The starting design is a nanobody (VHH) against a YdhG-like domain-containing protein from Vibrio, and the modelling cannot say with any confidence where it sits on that target. All the structures here are predicted, and every binding outcome is computed from them rather than measured.

Target sequence: MQYDLDVRSDHKTLFLLIRRILIEDFKLLETRKQRITSYSTPNGGVCHMRTTKSGVDIGFLKGIHMIDTYNKLTGTGKVMRVLSIKDAELKIIIHYLSQAIKISTTTR

Starting nanobody: QVQLQESGGGLVQAGGSLRLSCTTSGRLPSLRTLSWFRQAPGEEREFVGAIIWSMGLTDYADSVKGRFTISRDNAKNTFYLQMNSLKTEDTAVYYCAALKILNLEGRDYVDYWGQGTQVTVSS

A model of the two together, with the target as the first chain:
């Protein structure tokens, strides 16, 4: 499971911090898959997360609809965008997470 | 239902300090973000600052950064706005606000408003 790698990563502290926010503060359901950990509501998937050599990547499944105020979203796909995080910049993290959850509850 | 009550407003000279208080009647675990807004006559209600309690995360409007501080007393269900180095531009009705969600930025996310307290800064 990718989760087992993430909790042993050099970036495990940042991963576990964001994980706590996703589960405890945003009340998302965690599903651990072989290559990634996914976070969802009853209405569908919101994001997935894994560690990298440089930090933590959060993939937003409907990222094209998000306002990228800090110019930190990447990706060329039709819908998904990625936020790559190296430090616990909680203001920035909350900016993107709160939008992703709102989009997932209002987008059909 | 959550009720919010502000206190501590009044008249102060420029350069002075005030501390506003907001007492909540609701259960604090159900409220995720506590914030302060202000409104001058003829203007829209504007964001002053917010705190997300579970994270200790704060943010402030640029016009008040370094002068205003939000704090909380868990034992009293009270949170505060400490206002230092007050300017005449800070004259407004100040509102405390509570959100059920985590958000530091938006009036549109406020679930509960207080009645407001007047702050007047004289030159």
């Amino acid at each position: 499971m990718q989760y087992d790698l993430d909790v042993r990563s050099d970036h495990k502290t940042l991963f576990l911090l964001i994980r706590r926010i996703l589960i405890e503060d945003f009340k998302l359901l965690e599903t651990r898959k072989q290559r990634i950990t996914s976070y969802s509501t009853p209405n569908g998937g919101v994001c997935h997360m894994r560690t990298t050599k440089s930090g933590v990547d959060i993939g937003f499944l409907k990222g094209i609809h998000m306002i990228d105020t800090y110019n930190k979203l990447t990706g060329t796909g039709k819908v998904m965008r990625v936020l790559s995080i190296k430090d616990a910049e909680l203001k920035i993290i909350i900016h993107y997470l709160s939008q992703a959850i709102k989009i997932s509850t209002t987008t059909r | 239902q959550v009720q919010l009550q502000e206190s501590g407003g009044g008249l102060v000279q420029a350069g002075g300090s005030l501390r506003l208080s907001c007492t909540t009647s609701g259960r604090l675990p159900s409220l995720r973000t506590l914030s302060w807004f202000r409104q001058a006559p003829g203007e829209e209600r504007e964001f002053v600052g917010a705190i997300i309690w579970s994270m200790g995360l704060t943010d402030y409007a640029d016009s008040v950064k370094g002068r205003f501080t939000i704090s909380r007393d868990n034992a009293k269900n009270t949170f505060y706005l400490q206002m230092n180095s007050l300017k005449t531009e800070d004259t407004a009705v100040y509102y405390c606000a509570a959100l059920k969600i985590l958000n530091l930025e938006g009036r549109d996310y406020v679930d509960y408003w207080g009645q407001g307290t007047q702050v007047t800064v004289s030159s």

Numbering is sequential along each chain, not by an antibody scheme. Each trial is built on and compared with the parent, meaning the best design so far.

The first trial is L102Q, in CDR3, where the leucine has no contacts that can be assigned reliably. In this variant, predicted recognition of the target is poorer than in the parent. The placement stays uncertain, so contacts cannot explain the drop.

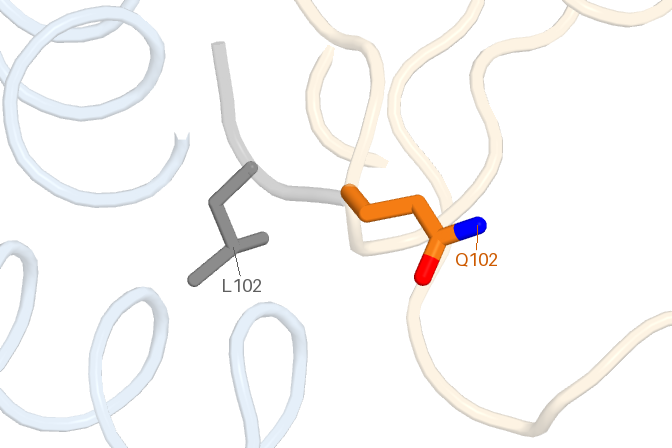
L102Q, with the old binder laid onto the new pose, the old side chain gray and the new one orange; target residues, blue elsewhere, are too distant to draw. The close-ups each come from a single predicted structure, whose polar contacts are dashed; some don't hold up in repeat predictions, and the text doesn't count them.

Next is M55E, in CDR2, whose methionine likewise has no assignable partners. Engineered into the parent, it loosens predicted binding. There is still no trustworthy pose from which to read a reason.

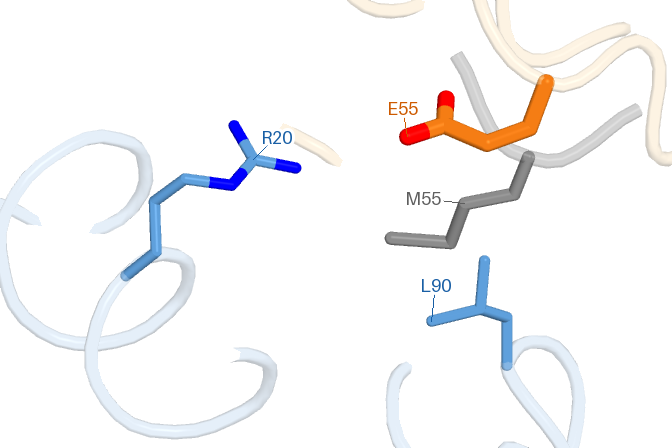
M55E near target R20 and L90, with the old binder laid onto the new pose.

I52M replaces another CDR2 residue whose contacts are unknown. So here's the deal with this variant: it is predicted to bind worse. The nanobody again fails to settle on a site, leaving the cause open.

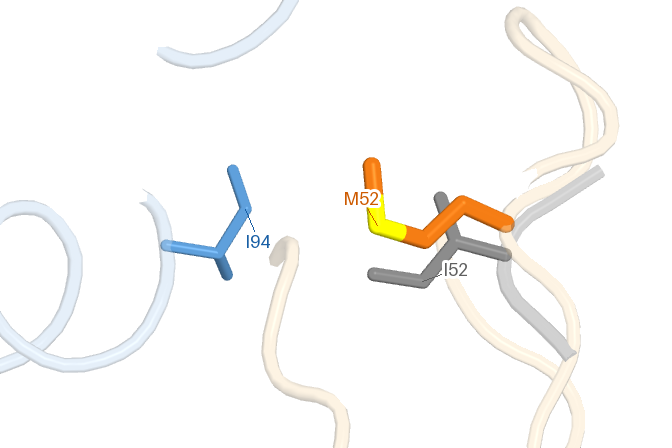
I52M beside target I94.

L102P returns to the CDR3 leucine, still without defined partners. This variant probably binds far more strongly, going by the prediction, and becomes the parent. The nanobody now has a definite pose, with P102 resting against target D25, F26 and I94. Proline restricts the backbone, so it may hold CDR3 in a fitting shape that neither leucine nor glutamine enforces.

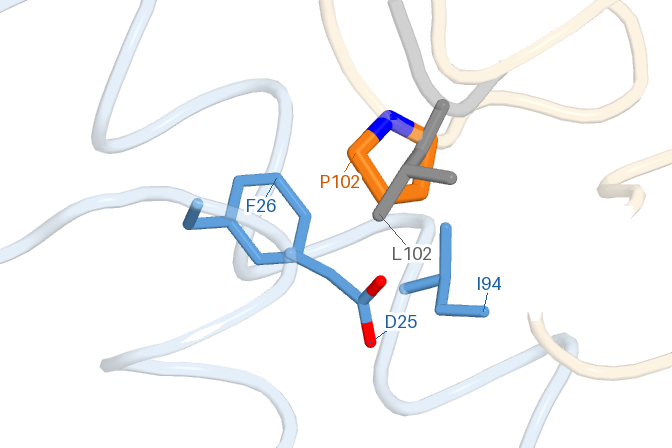
L102P with target D25, F26 and I94.

D59E+N103F changes two loops. In CDR2, D59 packs against target K91 and forms a salt bridge with it, while in CDR3, N103 touches and hydrogen-bonds to target S98. Modelled recognition is poorer than in the parent. E59 keeps the salt bridge without the packing, and F103 keeps the packing without the hydrogen bond. Other CDR3 contacts rearrange, including the loss of binder I101 against target S98. The missing hydrogen bond may matter, but either replacement could be responsible.

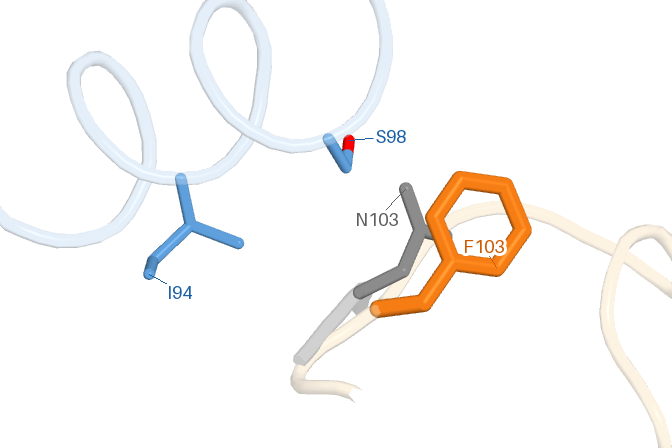
N103F with target I94 and S98.

L57W enlarges a CDR2 leucine that lies against target L90 and K91. Put into the parent, it greatly loosens predicted binding. W57 reaches the same residues, but binder M55 loses target I94, and binder R32 loses its salt bridge to target D25. The bulky ring likely nudges the surrounding interface out of place.

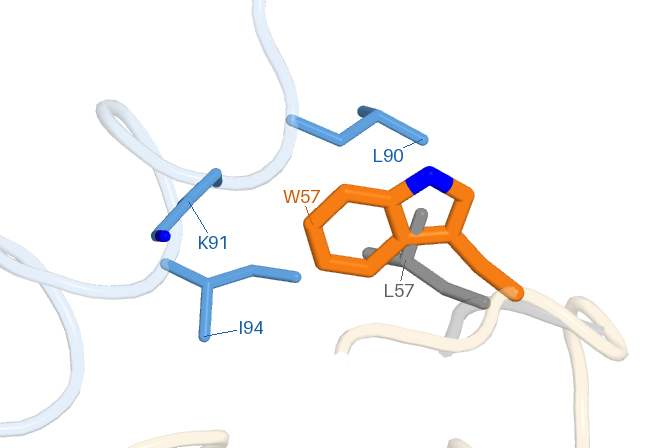
L57W with target L90, K91 and I94.

S54V removes a CDR2 hydroxyl that hydrogen-bonds to target D25. Here's the deal: the variant is expected to bind worse. Valine only grazes target R20 and D25, and the salt bridge from binder R32 to that aspartate disappears. A nonpolar side chain seems a poor partner for the carboxylate.

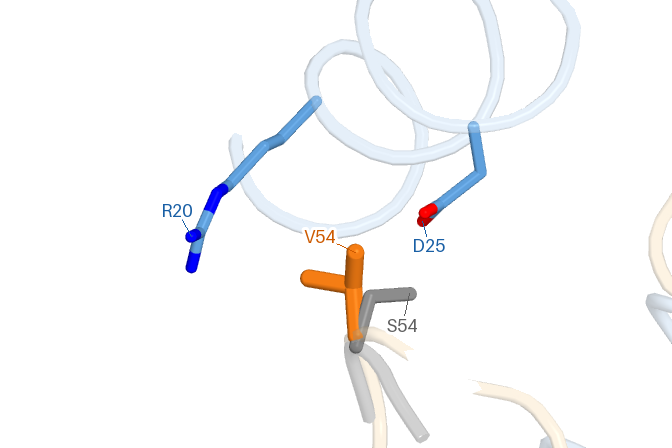
S54V with target R20 and D25.

M55R+P102L alters two residues that share target D25 and I94, with M55 also touching target I21 and P102 touching target F26. The variant probably binds far less strongly, by the prediction. It no longer has a reliable pose. Losing the proline is a plausible cause, given the earlier leucine designs, though the arginine's share cannot be separated.

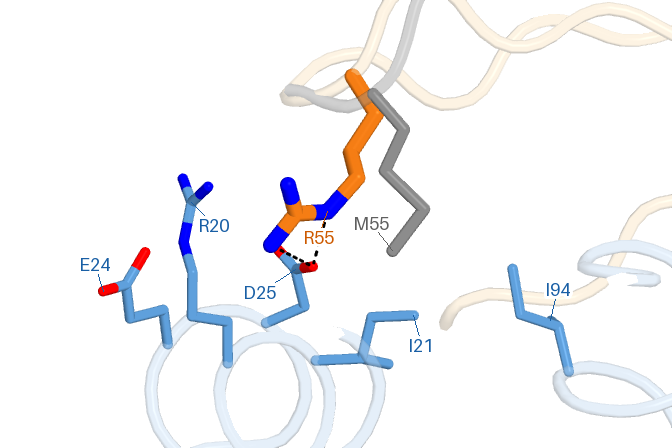
M55R among target R20, I21, E24, D25 and I94.

D59W replaces the aspartate that packs and pairs with target K91. In this variant, computed recognition is poorer than in the parent. Tryptophan still lies against the lysine but cannot form a salt bridge, and binder N103 stops packing on target S98. Lost charge pairing may contribute, although the earlier glutamate variant kept that pairing and also fell behind.

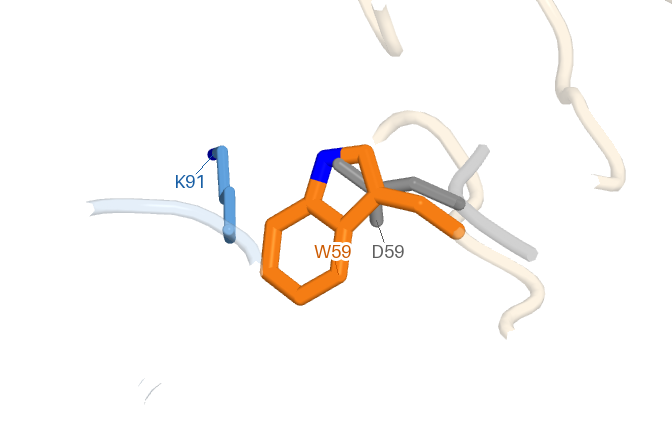
D59W beside target K91.

S30E+S54R replaces a CDR1 serine with no lasting target contact and the CDR2 serine bonded to target D25. Engineered into the parent, the pair tightens predicted binding, and both replacements are carried forward. E30 forms a salt bridge with target K27. R54 forms one with target D25 and packs against both it and target R20, despite the latter's like charge. Charge complementarity is the likely benefit, but neither replacement can take the credit alone.

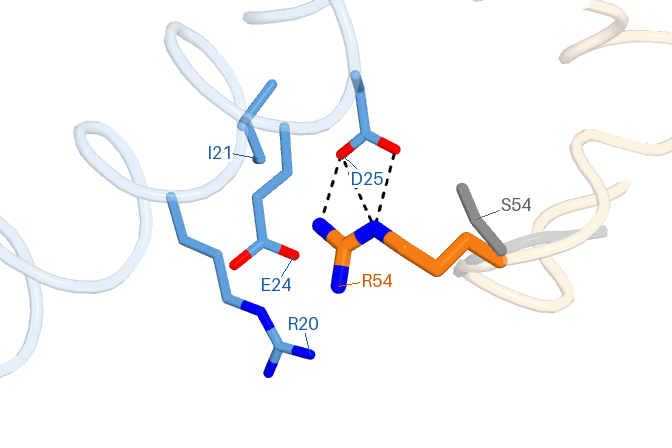
S54R with target R20, I21, E24 and D25.

R32S+R54E removes that CDR2 arginine, with its salt bridge, along with one in CDR1. R32 hydrogen-bonds to the backbone of target E24, packs against target D25 and sits near the like-charged target K27. The deal with this pair is much worse predicted binding. S32 makes no steady contact and E54 only brushes target D25, while binder E105 gains a hydrogen bond to target Y70. Taking two positive charges from an acidic patch and adding a negative one probably spoils the match.

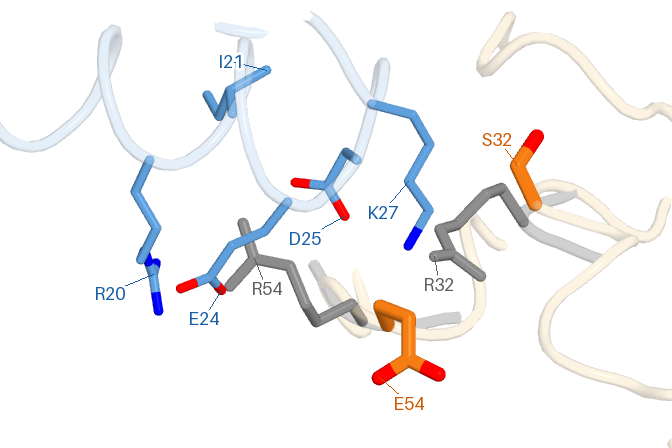
R32S+R54E with target R20, I21, E24, D25 and K27.

Y109D replaces a CDR3 tyrosine resting on target S98 and K102. The variant is predicted to bind about as strongly, and the parent stays. D109 hardly reaches the lysine, and target S98 loses its packing with binder I101 and its hydrogen bond with binder N103. Binder D108 trades a backbone hydrogen bond to target K102 for a salt bridge, which may offset those losses.

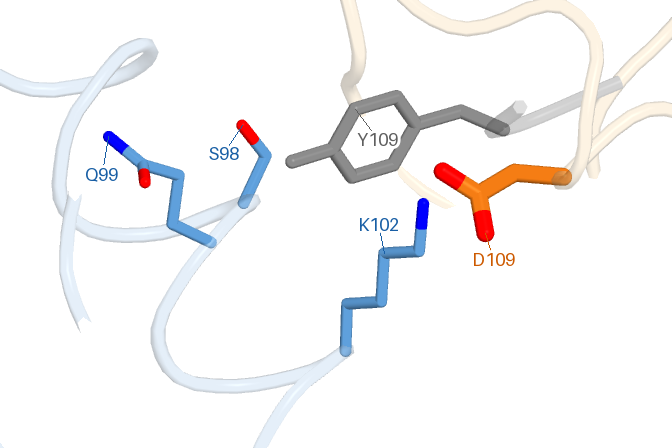
Y109D with target S98, Q99 and K102.

N103Y replaces the asparagine that touches and hydrogen-bonds to target S98. Predicted recognition is poorer than in the parent. Y103 packs on the serine without bonding to it, and binder I101 and Y109 both lose their packing there. Binder D108 and Y109 find new polar contacts around target K102 and T105, apparently not enough to compensate. As with phenylalanine, a ring here seems to crowd its neighbors.

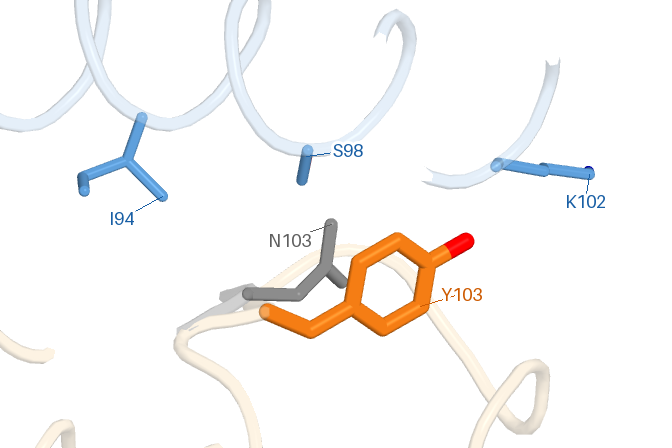
N103Y with target I94, S98 and K102.

L28T changes a CDR1 leucine that has no consistent contact with the target. Built into the parent, it tightens modelled binding and is kept. T28 has no steady contact either, but binder E30 and K100 gain backbone hydrogen bonds to target K27, while binder R54 stops packing on target R20 and D25. The effect looks indirect, perhaps through the shape of CDR1.

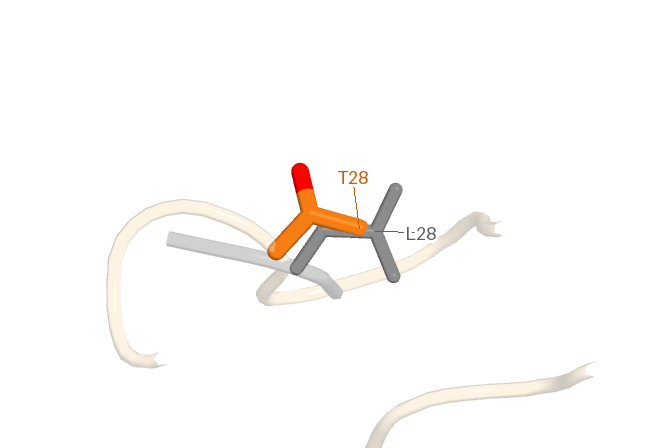
L28T, with no target residue near enough to draw.

R54K+M55E changes adjacent CDR2 residues. In this parent, R54 forms salt bridges with target E24 and D25, and M55 lies against target I21, D25 and I94. Here's the deal: predicted binding is far worse. K54 holds no steady contact, and E55 instead pairs with target R20 and touches target L90. CDR1 also loses hydrogen bonds to target E24 and K27. Lysine may lack arginine's reach, and glutamate may not suit the methionine's largely nonpolar site, but the two effects are entangled.

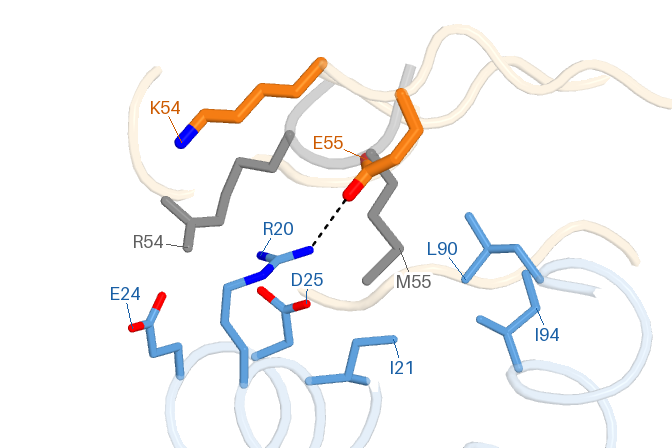
R54K+M55E with target R20, I21, E24, D25, L90 and I94.

M55W+L57Y puts aromatics in place of that same methionine and the leucine lying on target L90 and K91. The variant probably binds far less strongly, according to the modelling. W55 keeps the methionine's partners and adds target L90, whereas Y57 only skims target L90 and K91. The two rings may be competing for limited room.

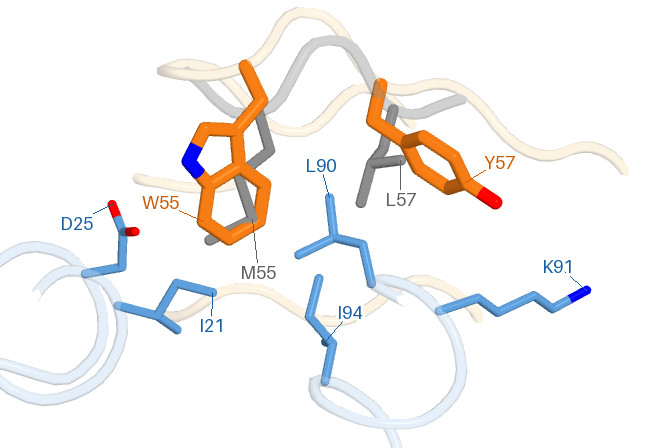
M55W+L57Y with target I21, D25, L90, K91 and I94.

Y109D is now tried in the parent carrying T28, where the tyrosine still rests on target S98 and K102. Predicted recognition is poorer than in the parent. D109 packs on the lysine alone, binder N103 again loses its hydrogen bond, and binder D108 makes the same trade as before. The contacts do not explain why a previously neutral replacement now costs something.

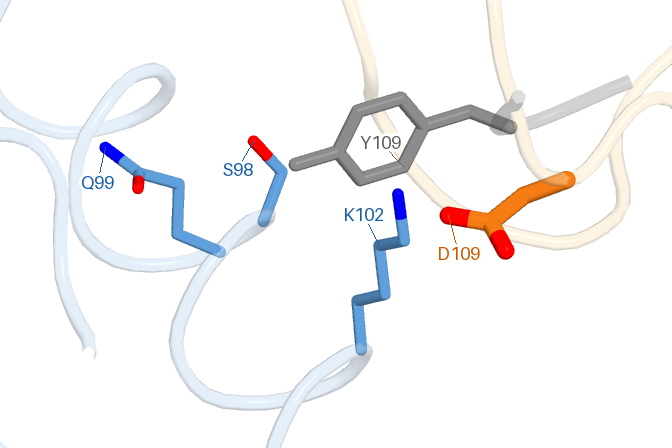
Y109D beside target S98, Q99 and K102.

L104Y+Y109G replaces a CDR3 leucine touching target K91 and the tyrosine on target S98 and K102. Engineered into the parent, the pair sharply loosens predicted binding. Y104 touches target K91 and I94, but G109 has no lasting contact. Binder L57 also loses target K91, and binder N103 loses its hydrogen bond. Glycine may slacken the loop while the new ring displaces L57, though neither replacement is tested alone.

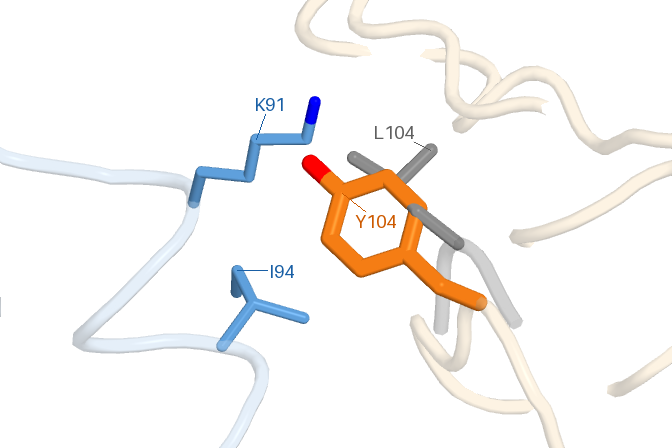
L104Y with target K91 and I94.

The best design of the series is L28T+S30E+S54R+L102P, which has a confidently modelled interface and is predicted to bind far better than the start.

Final nanobody: QVQLQESGGGLVQAGGSLRLSCTTSGRTPELRTLSWFRQAPGEEREFVGAIIWRMGLTDYADSVKGRFTISRDNAKNTFYLQMNSLKTEDTAVYYCAALKIPNLEGRDYVDYWGQGTQVTVSS

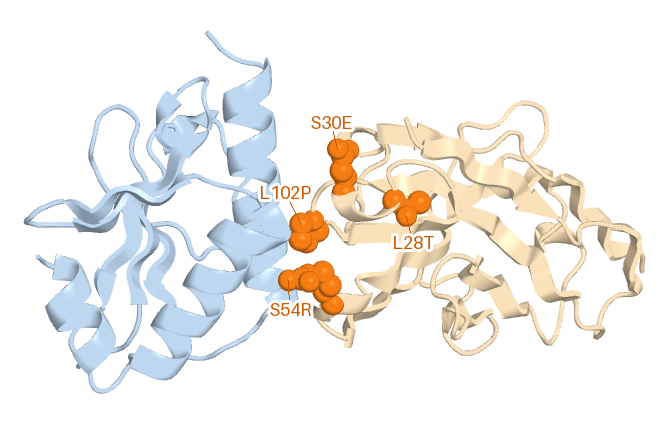
The final complex, with the target pale blue, the binder pale orange and the side chains that differ from the start as orange spheres.

For this target, the predictions favor a nonpolar center with polar partners around it. The clearest preference is proline at binder position 102, against target D25, F26 and I94. Binder M55, L57, I101 and L104 supply the surrounding packing on the target's helices, and medium-sized hydrophobic side chains appear to suit those positions.

The target's acidic E24 and D25 are best met by arginines at binder positions 32 and 54. Target K27 takes backbone hydrogen bonds from binder E30 and K100, apparently helped by threonine at binder position 28. Further along the interface, the predictions favor a compact hydrogen-bonding N103 facing target S98 and an aromatic Y109 across target S98 and K102, with binder E105 bonding to target H95.

They argue against aromatics at binder positions 57, 59 and 103, valine at 54 and glutamate at 55. Other charged or bulky residues at 55, and glutamate or lysine at 54, also look risky, though that evidence comes only from paired replacements.